The target was a bacterial DUF4287 domain-containing protein: MSFQAYLNTIKSKTGKGPQDFRKQAEEKGLTQNGELKSSTKAGDIVKWLKDDYELGHGHAMAIYALLKGIKNEDSE

The starting minibinder was: QQQQQPASDADDEAEKELERDFNEVEEEAEIEAKNSGNGNGGKKAARARIRKLLERIKRRLRQMPSDDDPEDVIEILRALVQQQ

Predicted starting complex, target first:
Amino acid sequence: MSFQAYLNTIKSKTGKGPQDFRKQAEEKGLTQNGELKSSTKAGDIVKWLKDDYELGHGHAMAIYALLKGIKNEDSE
Amino acid sequence: QQQQQPASDADDEAEKELERDFNEVEEEAEIEAKNSGNGNGGKKAARARIRKLLERIKRRLRQMPSDDDPEDVIEILRALVQQQ
């Protein structure tokens, strides 16, 4: 499944896009200045997104990749 | 009469174990990166542990009902390791 397909499904399920998740991560103290803190691990992101949005592991890891900077809105 | 434990306790524990596995990949990647000097067995050992962790994660993901392809999760974790 392409990264865009993950983002499309996340938007359909949650009503939220990449900037919404970046804003929430900052508000929760998971990122600082748009970068994940060294104290924030992938499992923390998975737990957050499962708890708040009931996202599965693939969709949660897609958001983690976005927050980590491995992927962005233009990624395939 | 006896009440049966709900299955949700076992599912919750399996999920916590998987979350811990994700964290361990990231932790081992940090160890590998710190041991980037020449000839160190710590980097090689960390790389071997990462490989075993990724295989365990893939196995666990396959055992869960999901619309997602476990290989997509593994690809992101590999990219995380390389970024360290």

All structures and binding effects described here were computed, not measured.

The first design carried E15T, V73A and L80F, and its predicted affinity worsened sharply. In the parent, the best design so far, binder Glu15 had hydrogen-bonded to target His57, Val73 had touched target Met61, and Leu80 had rested against target Tyr64 and Lys68. The variant could not be placed reliably on the target, and no single mutation could be blamed.

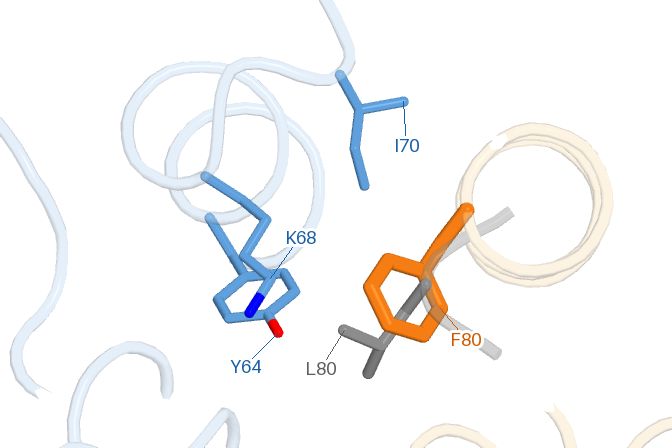
L80F is shown near target Tyr64, Lys68 and Ile70, with the old side chain gray, the new one orange and target residues blue. Only one of the repeated predictions is pictured each time, with dashes for its possible hydrogen bonds; the description keeps to bonds found in a majority of the models.

Predicted affinity after E19R and E32V improved. Binder Glu19 had touched only target Lys47, whereas arginine also reached target Gly43 and Val46. Binder position 32 made no steady contact either way, so the longer side chain's packing seemed the likelier explanation, though neither mutation was tested alone. This design became the parent.

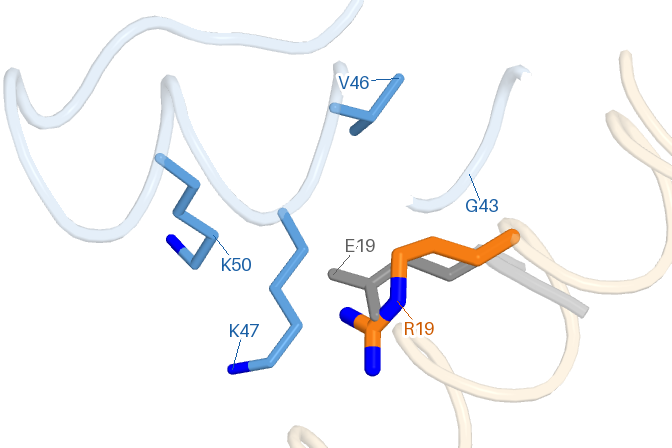
E19R is shown with target Gly43, Val46 and Lys47.

With E15K, F22R and E26V, the modelled grip loosened greatly, and no trustworthy complex emerged. Binder Phe22 had lain against target Val46 and Met61, a greasy patch probably ill suited to a charge. Valine also lacked the oxygens with which binder Glu26 had bonded to the target's Tyr64 and Ala42 backbone.

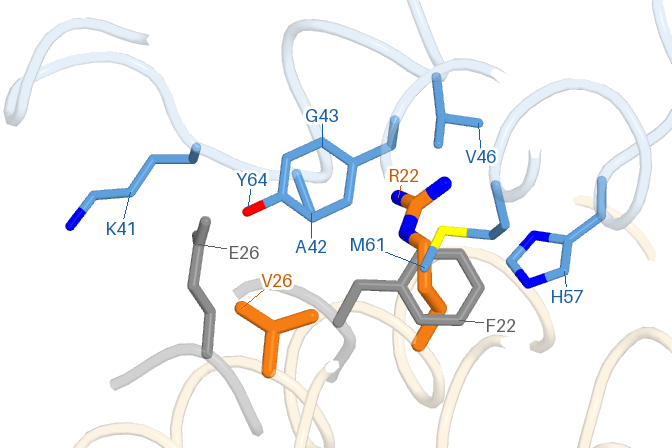
F22R and E26V are shown with target Ala42, Val46, Met61 and Tyr64.

E26Y, D68T and D72M yielded a far looser predicted binder. All three new side chains touched the target, but hydrogen bonds disappeared: from binder position 26 to target Ala42 and Tyr64, from 68 to target His57 and His59, and from 72 to target Met1 and Tyr6. Packing apparently could not replace those polar contacts.

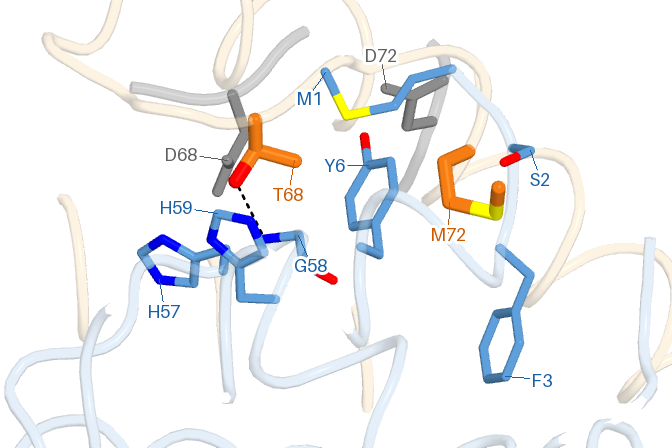
D68T and D72M are shown with target Met1, Tyr6, Gly58 and His59.

Next came E15K with F22L, whose computed binding was on par with the parent's. Binder Lys15 lost the bond to target His57 and sat near the like-charged target Lys50, while Leu22 kept contact with target Met61. New packing by binder Val73 and Ile76 may have compensated. Neither mutation was kept.

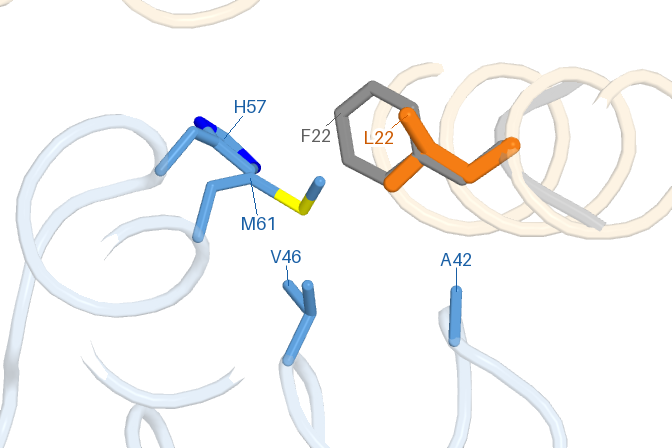
F22L is shown with target Val46, His57 and Met61.

The N23W, D68Y and D72I variant's predicted affinity decreased steeply. Binder Asn23 had bonded to the backbone of target Ala42 and Gly43, where tryptophan found no lasting contact. Binder Tyr68 and Ile72 still touched the target, but gave up hydrogen bonds to its Gly58, His59, Met1 and Tyr6. Again, bulk seemed a poor substitute.

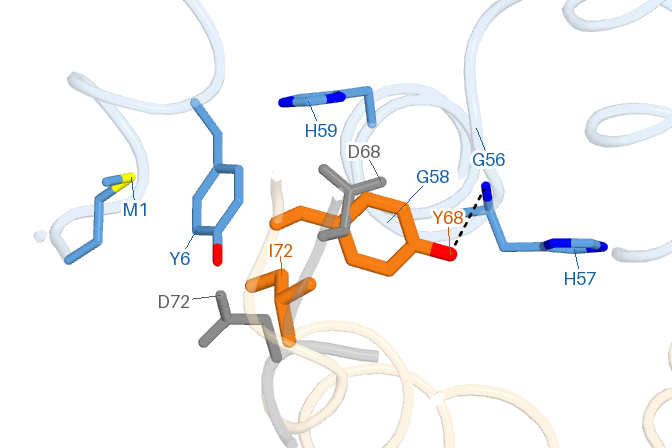
D68Y and D72I are shown with target Tyr6, His57, Gly58 and His59.

The next design combined E15D, F22Y and G41P, and predicted affinity improved. Binder Tyr22 kept the ring against target Val46 and Met61 and added a hydrogen bond to target His57, which the shorter Asp15 also bonded. Binder Pro41 made no steady contact. The new hydroxyl plausibly helped, though it was never tested alone. All three mutations passed into the new parent.

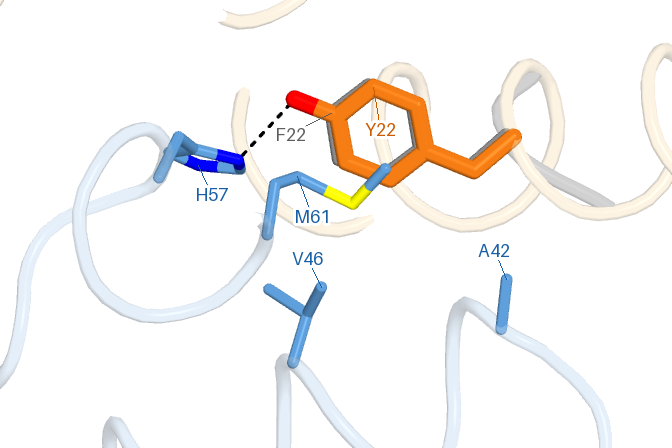
F22Y is shown with target Val46, His57 and Met61.

Computed affinity after D11I and N23D was essentially unchanged, so the parent stayed. Binder position 11 had no steady partner. Asp23, similar in shape to asparagine, preserved the bonds to target Ala42 and Gly43, suggesting that this backbone needed a small hydrogen-bond acceptor.

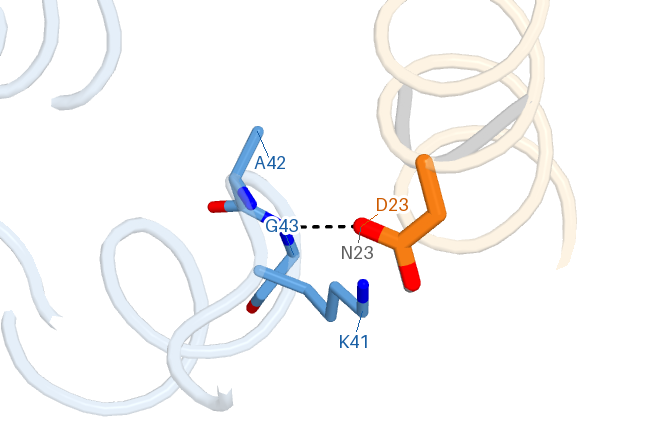
N23D is shown with target Lys41, Ala42 and Gly43.

The modelled grip of the D15Y, L61R and Q83R variant loosened. Binder Tyr15 traded the hydrogen bond to target His57 for packing, Arg61 brought a charge against that histidine, and Arg83 found no steady partner. Binder Asp68 also lost its bonds to target Gly58 and His59. A new salt bridge from binder Asp67 to target Lys13 apparently could not compensate.

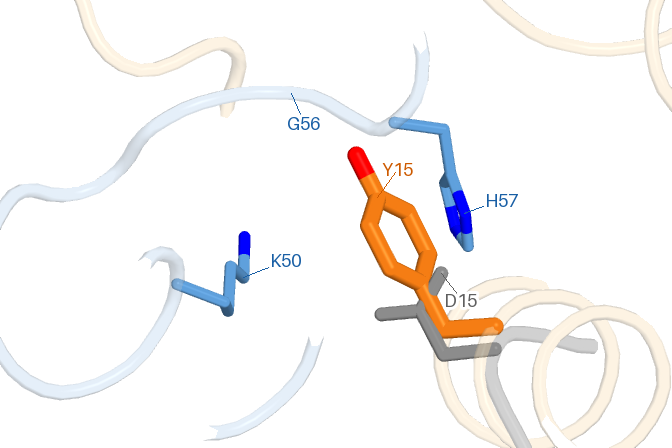
D15Y is shown with target Lys50, Gly56 and His57.

D11T and L77V, applied to the parent, yielded a looser predicted binder. Binder position 11 stayed out of contact, while Val77 scarcely reached target Met61, and binder Val73 lost touch with it too. The shorter side chain probably left that methionine less well covered.

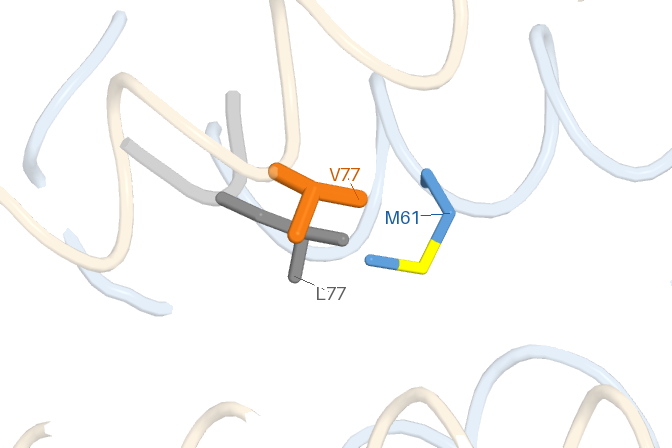
L77V is shown with target Met61.

For Q2N with D68E, predicted binding matched the parent's, and neither was kept. Binder Asn2 made no steady contact. Glu68 retained the bonds to target Gly58 and His59 and also reached the His59 backbone, so the loop seemed to accommodate a longer acid.

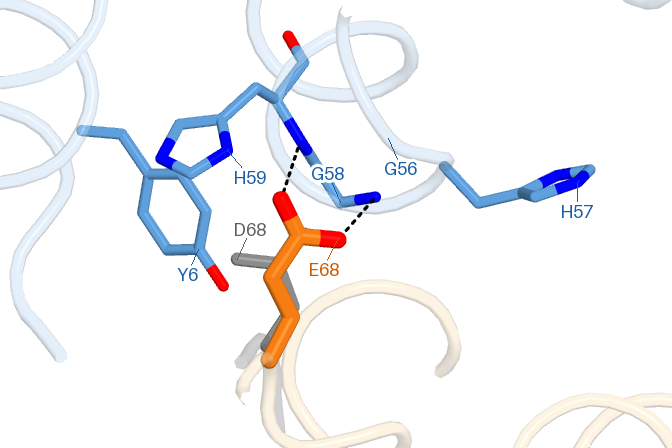
D68E is shown with target Gly56, Gly58 and His59.

The D11E, L18F and R19L variant's computed affinity decreased. Binder Glu11 had no steady partner, Phe18 still touched target His57, and Leu19 covered the same residues as arginine. However, binder Asp15 lost its bond to that histidine, perhaps disturbed by the larger ring nearby.

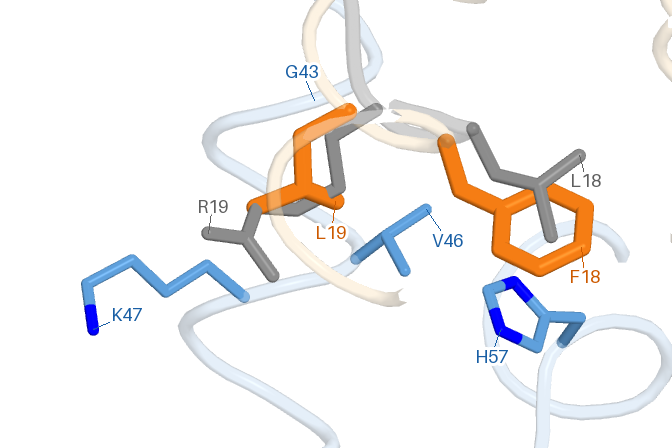
R19L and L18F are shown with target Gly43, Val46, Lys47 and His57.

Another design carried D11A, D15I and E26D, and predicted affinity worsened. Binder Ala11 made no steady contact, and Ile15 let go of target His57. Asp26 kept its hydrogen bonds but no longer packed against target Ala42, to which binder Asn23 also lost its bond. Either site could have contributed.

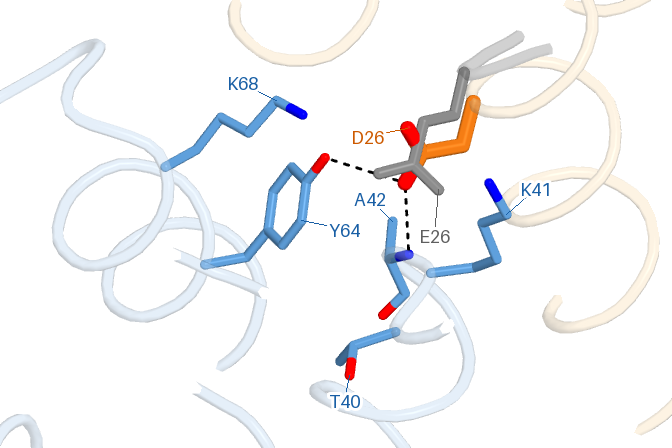
E26D is shown with target Lys41, Ala42 and Tyr64.

Predicted affinity after K43A and D68E was about the same, and the parent stayed. Binder position 43 had no steady contact before or after. Glu68 again bonded to target Gly58 and His59, supporting the idea that the carboxylate mattered more than its reach.

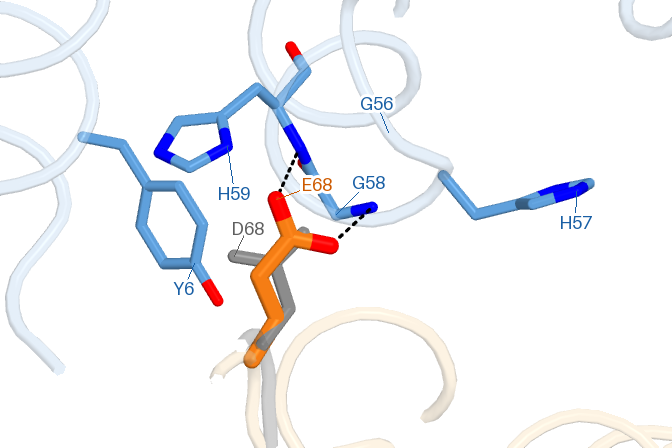
D68E is shown with target His57, Gly58 and His59.

With D11I, D12E and Q82D, the modelled grip neither tightened nor loosened. Of these, only binder Glu12 engaged the target, forming a salt bridge with its Lys50. Such a pairing may be worth little from a flexible loop in water. None was carried forward.

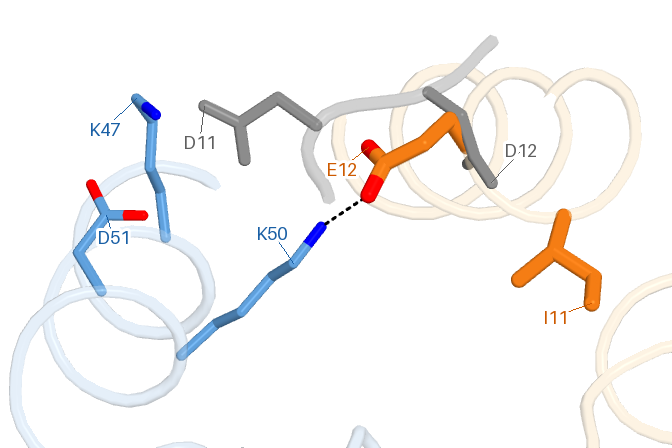
D12E and D11I are shown near target Lys47, Lys50 and Asp51.

Y22K, N23D and L77A yielded a much looser predicted binder, with no reliable bound structure. N23D had been tolerated earlier, so suspicion fell on the loss of binder Tyr22 and Leu77, both of which had covered target Met61.

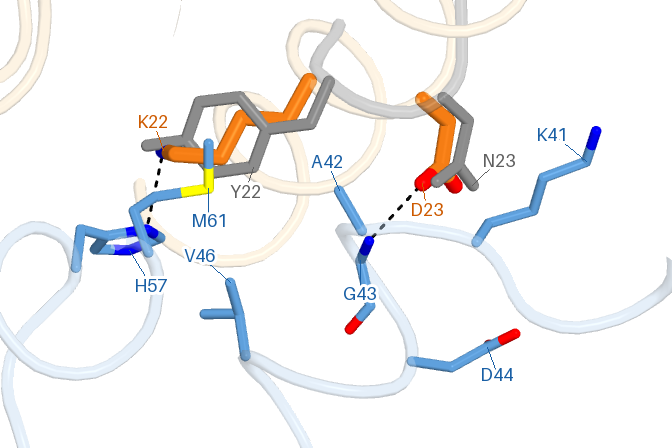
Y22K and N23D are shown with target Ala42, Val46, His57 and Met61.

For D11E with L80A, computed binding was level with the parent's, and neither was kept. Binder Glu11 stayed out of contact. Ala80 touched target Tyr64 instead of Lys68 and Ile70, while binder Ala79 picked up that isoleucine, perhaps offsetting the loss.

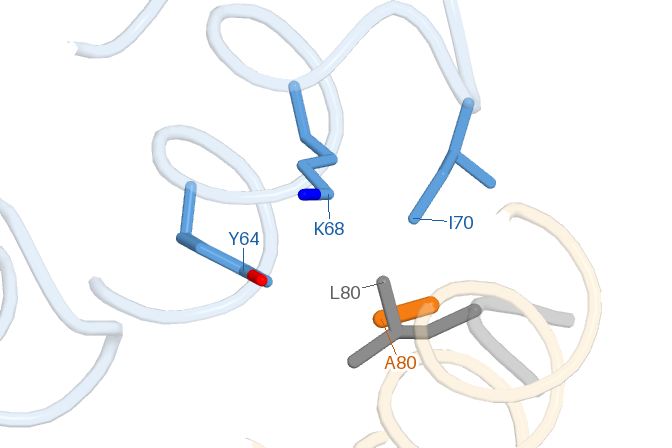
L80A is shown with target Tyr64, Lys68 and Ile70.

The best design overall, predicted to bind far better than the start, carried E15D, E19R, F22Y, E32V and G41P: QQQQQPASDADDEADKELRRDYNEVEEEAEIVAKNSGNGNPGKKAARARIRKLLERIKRRLRQMPSDDDPEDVIEILRALVQQQ

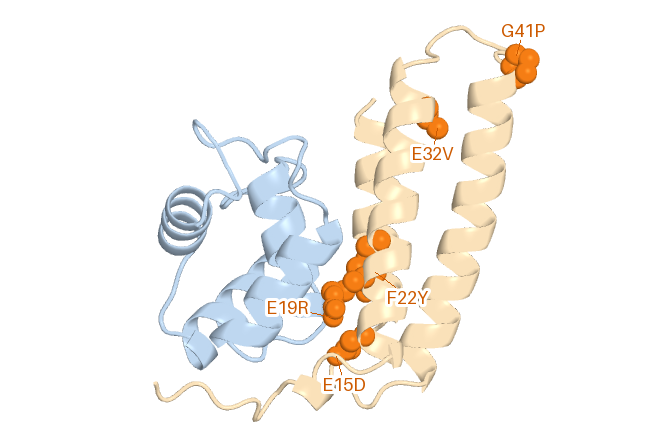
The final complex is shown with the target pale blue, the binder pale orange and side chains that differ from the start as orange spheres.

So what did this target want? The predictions favored hydrophobic cover for its Met61, supplied by binder Tyr22, Val73, Ile76 and Leu77. Around target His57, they favored hydrogen bonds from binder Asp15 and Tyr22, with Leu18 and Leu61 packed alongside and Arg19 lying along the neighboring target helix. They also favored polar anchors on the binder: asparagine or aspartate at 23, glutamate at 26, either acid at 68 and aspartate at 72. Binder position 80 tolerated alanine, and position 11 never found a steady partner.

The changes to avoid, all inferred from combined mutations, were a positive charge at binder position 22, a shorter side chain at 77, and bulky or greasy replacements for the polar anchors.